The starting design was a 70-residue minibinder with three helices, modelled against the Streptomyces sporulation protein SsgA.

Target: MTVGGSTSVEGWPQRPGDASAFIGAQTVLTEISGKLHLSRPVDTLLLSTRFNYRSDDPYAVETVFAHGDLSVSWTFARDLLTDGMQERAGDGDVRVWPSTSTSDGARIFIELSPPAGTALVSLPRSSVEEFLNQTTSIVPTGAEHTYLSPTLHELERQVNQLTTHPGSSE

Starting design: MLFDIDEEEYKKWLEKKAKKIAKDFVEAIKGGLTSVEDFIKKARKNYGSFNTKDIIEILKKAIKILKKLL

In silico complex, binder last:
């Protein structure tokens, strides 16, 4: 009914991100049963882990870790999970790596480093892989830039002005 | 540890991280940054408490400050 719903060449954004703005954000929401690892390696608590991916923030995965009435939110790179499926990834407050040497088979470990001290979470490898596959069906790896808002393009323009324009008198 | 949140300490921790992101961005610009997108991707891998919108706002503030210094 609206003109914004029609597919045309002239006057349309050149990037899927702009097209996504006309249609609305696509999401993947999945809940994975994970483990919070305690002081001793064999001591674990069941941990509800809810992953949320949105095409309007295509580099990020929002997670909520919950146990009982307690919950905490973390947002980190989709690429961190993807890379962490293969080998240790991350140099900051979130680190991810795979392991096949657990009693529960192949798992993905996520280490979180908030001010209160490091916490270690693990998730079944297959569940993380399924989530990532669903996200790539919405926004393929490498195509994220086409879903970014015009504000990123404005930042690029401003940076270019700083590096190429004589506003810098150096 | 995962659920042990001191709100004031957490806010200071986030503020420290935001300042580091801004500093790194300014240094990247001085060093010939070729892609803001690549900088954001790197920042996302290193900082697990900011969505991309927050990072963009940090970068906007850094640019505004840098323009005043030039």
């Amino acid at each position: 009914m609206t003109v914004g719903g029609s597919t045309s060449v002239e006057g349309w954004p050149q990037r899927p991100g702009d097209a996504s703005a006309f249609i609305g954000a696509q999401t993947v929401l999945t809940e994975i049963s994970g483990k919070l690892h305690l002081s001793r390696p064999v001591d674990t608590l069941l941990l509800s882990t809810r992953f949320n991916y949105r095409s309007d923030d295509p580099y990020a995965v929002e997670t909520v870790f919950a146990h009982g009435d307690l919950s905490v939110s973390w947002t980190f790179a989709r690429d961190l999970l993807t890379d962490g499926m293969q080998e240790r990834a991350g140099d900051g407050d979130v680190r991810v790596w795979p392991s096949t040497s657990t009693s529960d088979g192949a798992r993905i470990f996520i280490e979180l480093s908030p001010p209160a001290g490091t916490a270690l979470v693990s998730l079944p490898r297959s569940s993380v892989e399924e989530f990532l596959n669903q996200t790539t069906s919405i926004v393929p790896t490498g195509a994220e830039h086409t879903y970014l808002s015009p504000t990123l393009h404005e930042l690029e323009r401003q940076v270019n002005q700083l590096t190429t324009h004589p506003g810098s008198s150096e | 540890m995962l659920f042990d949140i001191d709100e004031e300490e957490y806010k200071k921790w986030l503020e420290k991280k935001a300042k580091k992101i801004a500093k790194d961005f300014v240094e990247a610009i001085k060093g010939g940054l070729t892609s803001v997108e690549d900088f954001i991707k790197k920042a996302r891998k290193n900082y697990g408490s900011f969505n991309t919108k927050d990072i963009i706002e940090i970068l906007k503030k850094a640019i505004k400050i840098l323009k005043k210094l030039l």

Near the binder's N-terminus, L2 and F3 lay against target strand residues including L47, F65 and V72, while W13 of helix 1 met target W74 and P115. Helix 2 crossed target Y59, and the following loop hydrogen-bonded to target T75 and D93. All three helices touched the target helix bearing L155 and V159. The structures and binding effects described here are model predictions, and experiments might show otherwise. Every swap was made in the binder and compared with the current lead, initially the starting design.

## Variant 1: N46L/L59K/L66E

N46L/L59K/L66E ranked worse than the starting design. In helix 2, L46 only grazed the target loop at D91 and G92, much as asparagine had. In helix 3, K59 still met target L155, and E66 rested against target L162. Placing charges beside these leucines may have been unfavorable, but no swap was tested alone.

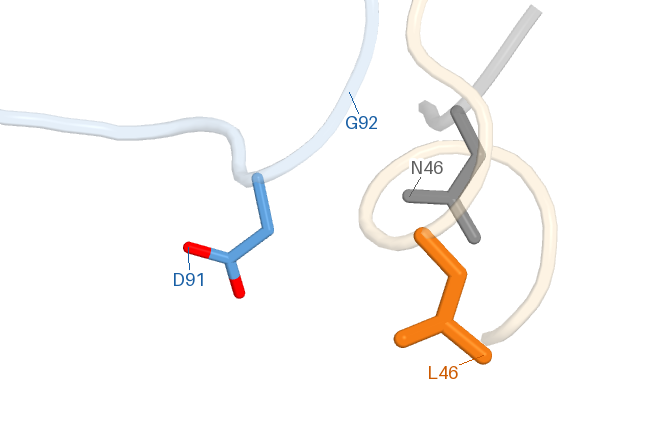
N46L near target D91 and G92, with the old side chain in gray, the new one in orange and target residues in blue. In every panel, a dashed line is a polar contact in that particular model; the text counts only contacts that most of the models share.

## Variant 2: I29T

I29T, in helix 1, was expected to leave affinity about unchanged. The smaller, polar threonine gave up the contact with target V159 and only brushed L162 and T163, suggesting that this contact contributed little.

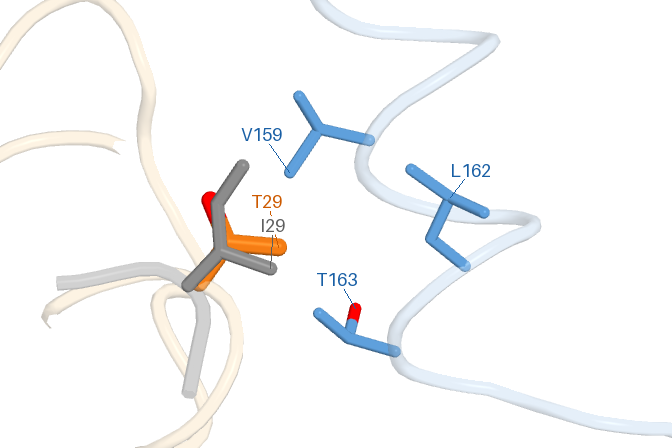
I29T with target V159, L162 and T163.

## Variant 3: K41M

With K41M in helix 2, the design ranked about the same. Methionine lay against target Y59 as lysine had, so the long aliphatic chain may have mattered more than the charge.

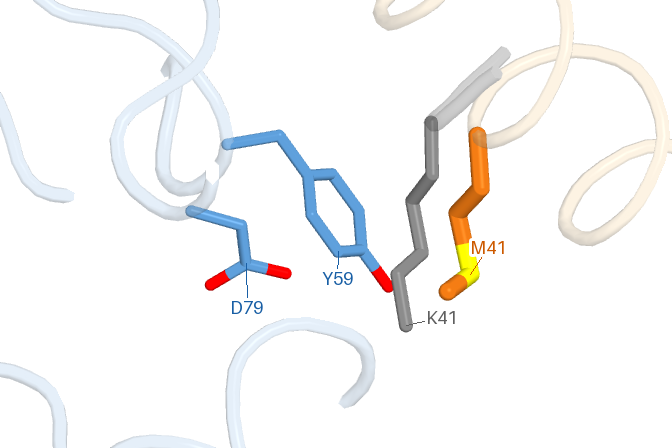
K41M with target Y59 and D79.

## Variant 4: L59F

L59F was predicted to bind about as tightly as the current lead. Phenylalanine kept the nonpolar contact with target L155, while binder V36 lost touch with target L152 and L155. The larger ring apparently fitted without adding anything overall.

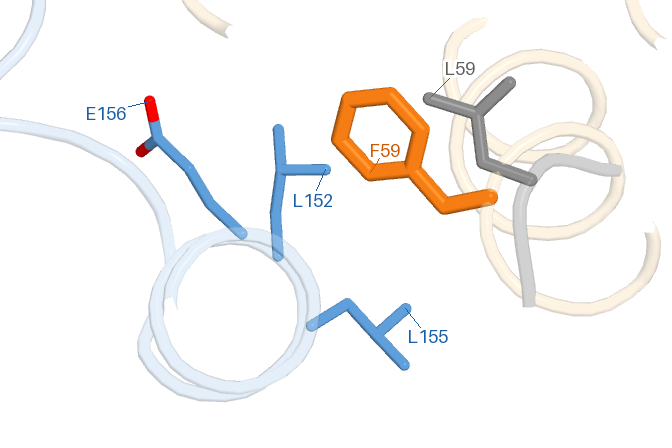
L59F with target L152, L155 and E156.

## Variant 5: E37D

The helix 2 swap E37D made no clear difference to the ranking. The shorter aspartate retained the hydrogen bond to target Y59 and contact with H145, losing a backbone hydrogen bond to target E156 but touching L152. Either acid seemed able to serve the tyrosine.

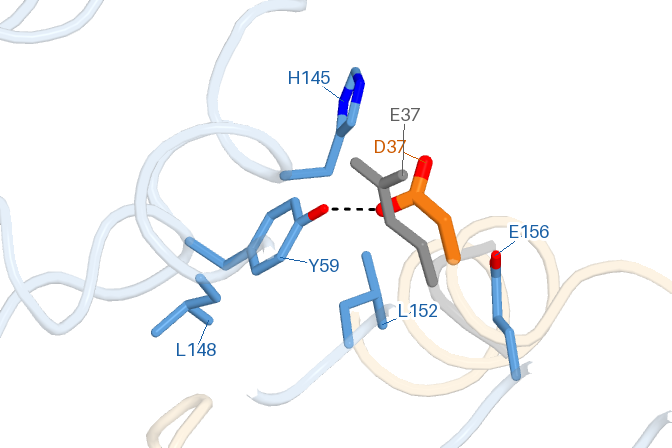
E37D with target Y59, H145, L152 and E156.

## Variant 6: T52S

No real change in affinity was expected from T52S, in helix 3. Serine preserved the side-chain and backbone hydrogen bonds to target D57, consistent with the hydroxyl being useful and the methyl group dispensable.

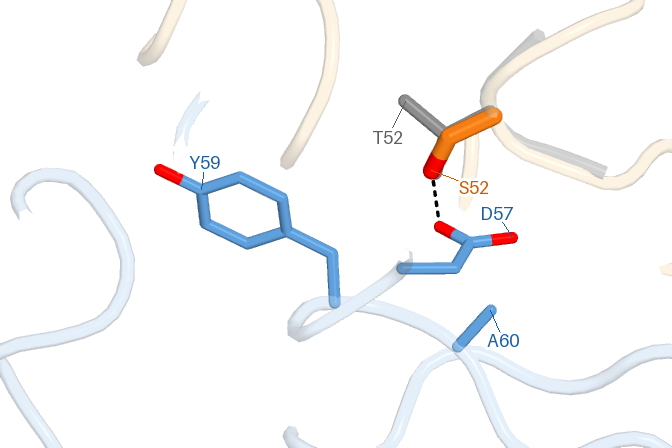
T52S with target D57, Y59 and A60.

## Variant 7: F50A

F50A ranked level with the current lead. This residue, in the loop between helices 2 and 3, made only glancing contact with target T75 before and after, so the ring probably did little at the interface.

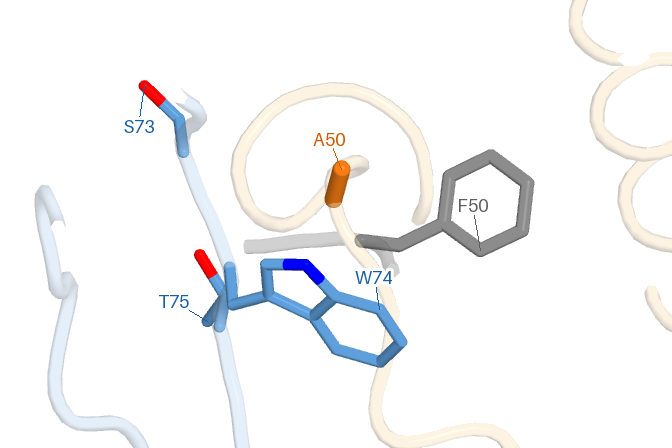
F50A near target S73, W74 and T75, with the old binder laid onto the new pose.

## Variant 8: Y47R

Y47R, in the same loop, was expected to be an equally strong binder. Like tyrosine, arginine stayed at the fringe of target D93, and the opposite charges formed no salt bridge.

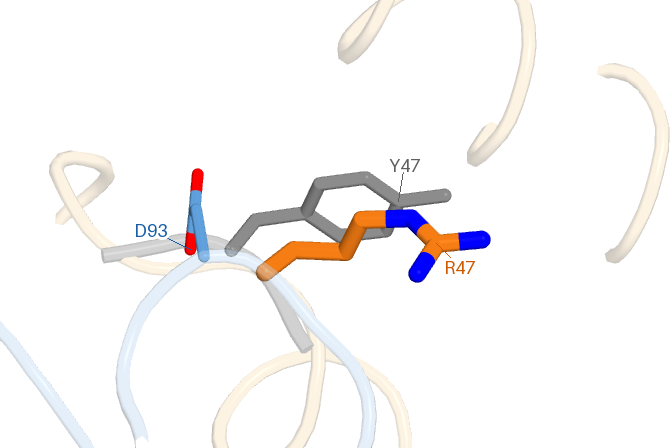
Y47R with target D93.

## Variant 9: M1G

M1G left the ranking essentially unchanged. Removing the N-terminal side chain traded contacts with target G117 and T118 for a faint one with A116, implying that the methionine was not an anchor.

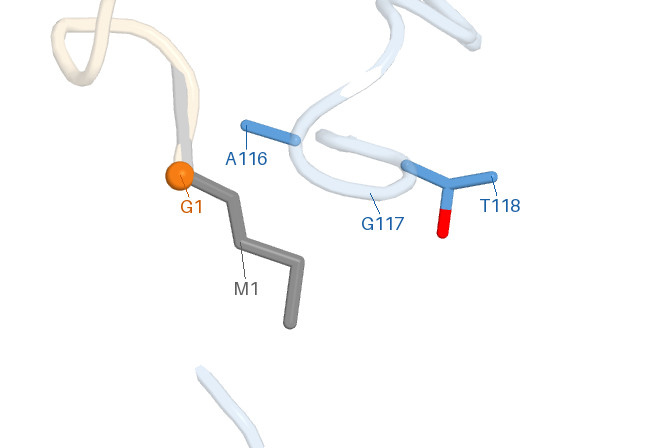
M1G with target A116, G117 and T118.

## Variant 10: S49N

S49N was predicted to bind more tightly and became the current lead. In the loop after helix 2, serine had only skimmed target W74, T75 and D93. Asparagine settled against W74 and hydrogen-bonded to the T75 backbone through both its own backbone and its side chain. Its amide probably helped by satisfying exposed backbone groups on this target strand.

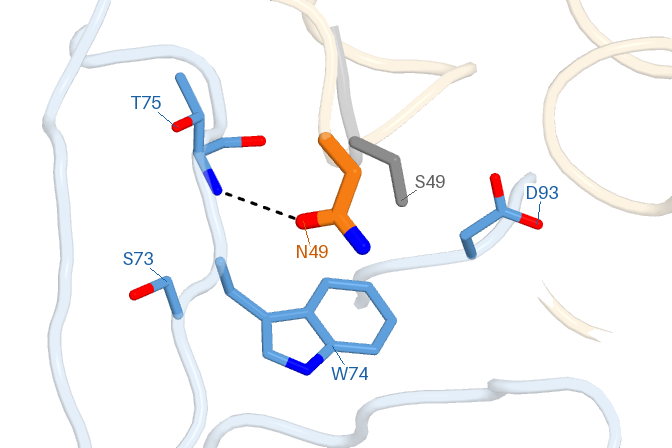
S49N with target S73, W74, T75 and D93.

## Variant 11: K41R

K41R ranked alongside the new lead. Arginine kept the contact with target Y59 and added salt bridges to D79 and E144. These brought no evident benefit, again suggesting that charge mattered little here.

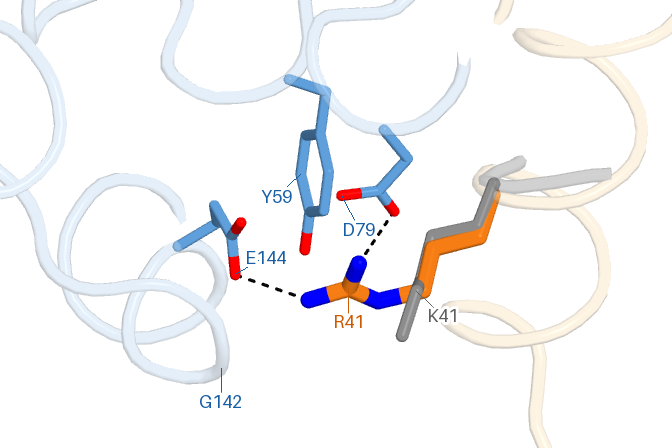
K41R with target Y59, D79 and E144.

## Variant 12: I63F

Predicted affinity held steady with I63F in helix 3. Isoleucine had touched target L155 and Q158, and phenylalanine also reached V159 and L162. The contacts do not explain why this wider coverage brought no gain.

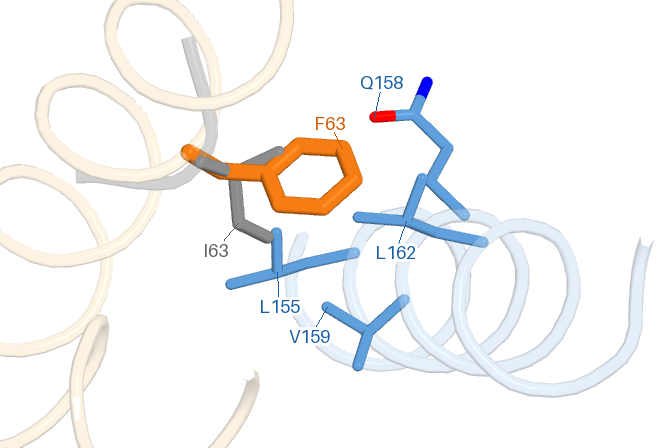
I63F with target L155, Q158, V159 and L162.

## Variant 13: M1A/V36N/L59R

M1A/V36N/L59R was expected to be a far weaker binder. In helix 2, N36 lost valine's contacts with target L155 and V159, instead hydrogen-bonding to E156 and the L152 backbone. Its binder neighbor E37 lost the hydrogen bond to target Y59. R59 remained against target L155, and A1 kept only target G117. Since M1G had been tolerated, polar groups on the hydrophobic target helix were the likelier cause, though V36N and L59R could not be separated.

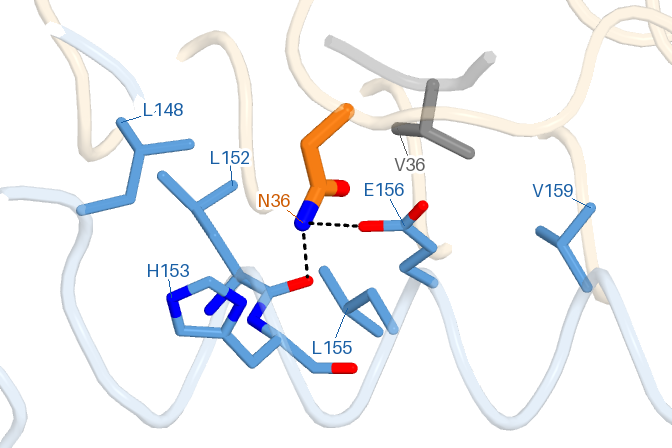
V36N with target L152, L155, E156 and V159.

## Variant 14: L66F

L66F, late in helix 3, ranked no better or worse. Phenylalanine turned a marginal contact with target L162 into a fuller one, but extra bulk at this end seemed to matter little.

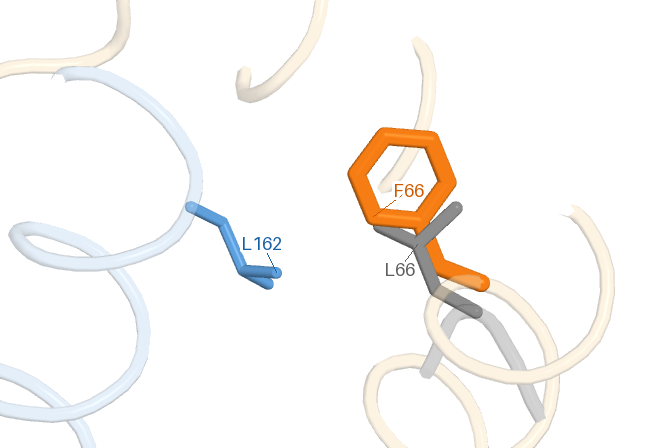
L66F with target L162.

## Variant 15: R44I

R44I, in helix 2, was expected to enhance affinity greatly and was carried forward. Arginine had touched target Y59, A60, F76 and A77, whereas isoleucine met only Y59 and A77. Contacts also appeared between binder I40 and target Y59, binder K45 and target L80, and binder T52 and target D57. A compact hydrophobic side chain plausibly suited this nonpolar patch better than a long charged one and let its neighbors settle.

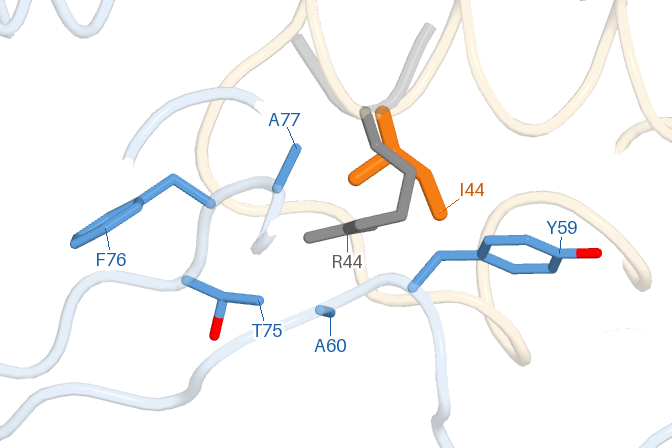
R44I with target Y59, A60, F76 and A77.

## Variant 16: Y10R

With Y10R in helix 1, binding was predicted to stay much the same. Tyrosine had no persistent target contact in the current lead, and arginine only just reached target S73.

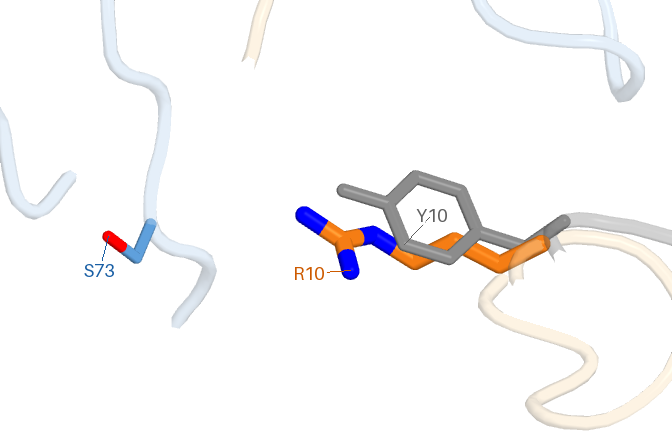
Y10R with target S73.

## Variant 17: I29V

I29V did not appreciably move the ranking. Valine maintained isoleucine's contacts with target V159 and L162, matching the tolerance seen with threonine.

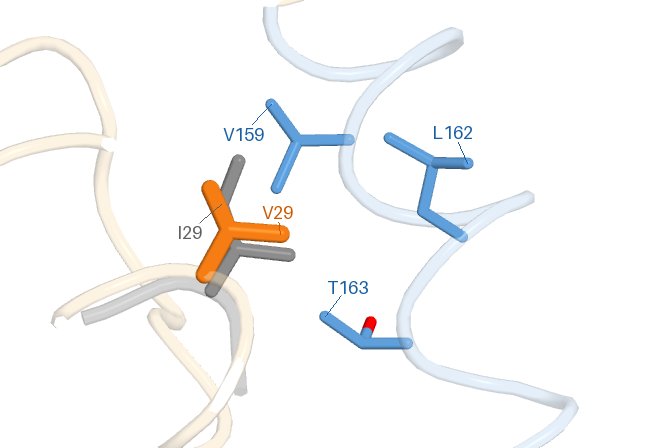
I29V with target V159, L162 and T163.

## Variant 18: G48S/N51S/T52S

G48S/N51S/T52S ranked better and became the current lead. In the binder loop, S48 kept glycine's backbone hydrogen bond to target D93, added one from its hydroxyl and touched target W74. S51 drew back from target D57. S52 retained its hydrogen bonds to D57 and exchanged nonpolar contacts with target Y59 and L148 for a hydrogen bond to the Y59 backbone. The added polar bonds may explain the gain, but no single swap could be credited, and T52S alone had been neutral in the starting design.

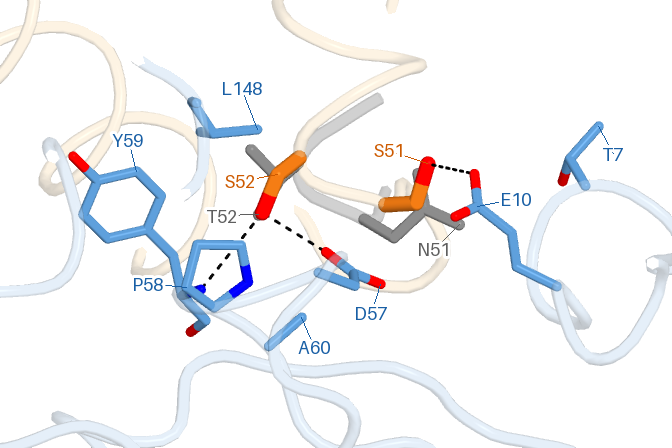
T52S and N51S with target D57, P58, Y59 and A60.

## Variant 19: Y10R

Applied to the updated lead, Y10R was again expected to have little effect on affinity. Arginine grazed target S73 where tyrosine had made no lasting contact, so the position appeared peripheral.

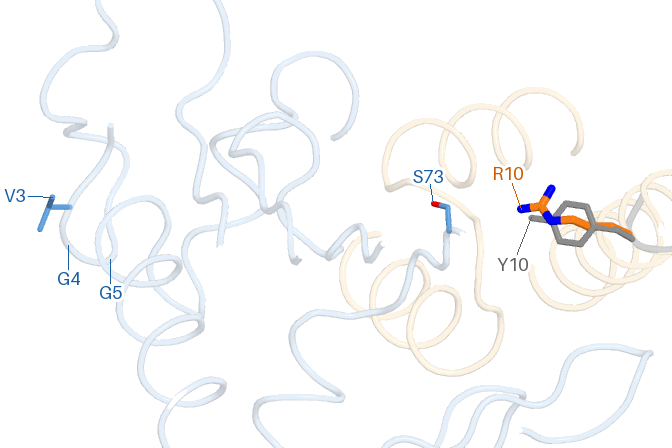
Y10R with target S73 and V3.

## The final design and what the target favors

The best design was variant 18, carrying R44I/G48S/S49N/N51S/T52S. It ranked far better than the start, and its interface was predicted with confidence.

Final design: MLFDIDEEEYKKWLEKKAKKIAKDFVEAIKGGLTSVEDFIKKAIKNYSNFSSKDIIEILKKAIKILKKLL

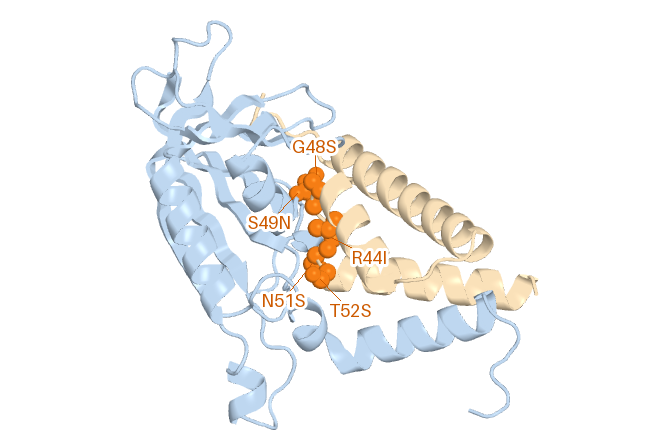
The final complex, with the target in pale blue, the binder in pale orange and the side chains that differ from the start as orange spheres.

The predictions favored a compact hydrophobic residue at binder position 44, against target Y59 and A77, where replacing arginine gave the largest gain. They also favored short polar side chains in and just beyond the following loop: asparagine at 49 for the target T75 backbone and, as part of a combined change, serines at 48 and 52 for target D93 and D57. Either acid at binder position 37 could hydrogen-bond to target Y59, and position 41 accepted long side chains with or without a positive charge.

Binder L2, F3 and W13 provided broad hydrophobic contact with the target's strands and its P114–P115 loop, although they were never varied. Along the target helix from L152 to L162, the predictions favored keeping binder positions 36 and 59 nonpolar. Polar or charged residues there appear best avoided, with the caveat that they were tried only in combinations. Larger aromatic residues at binder positions 59, 63 and 66 offered no predicted advantage, nor did the single swaps at 1, 10, 29, 47 and 50.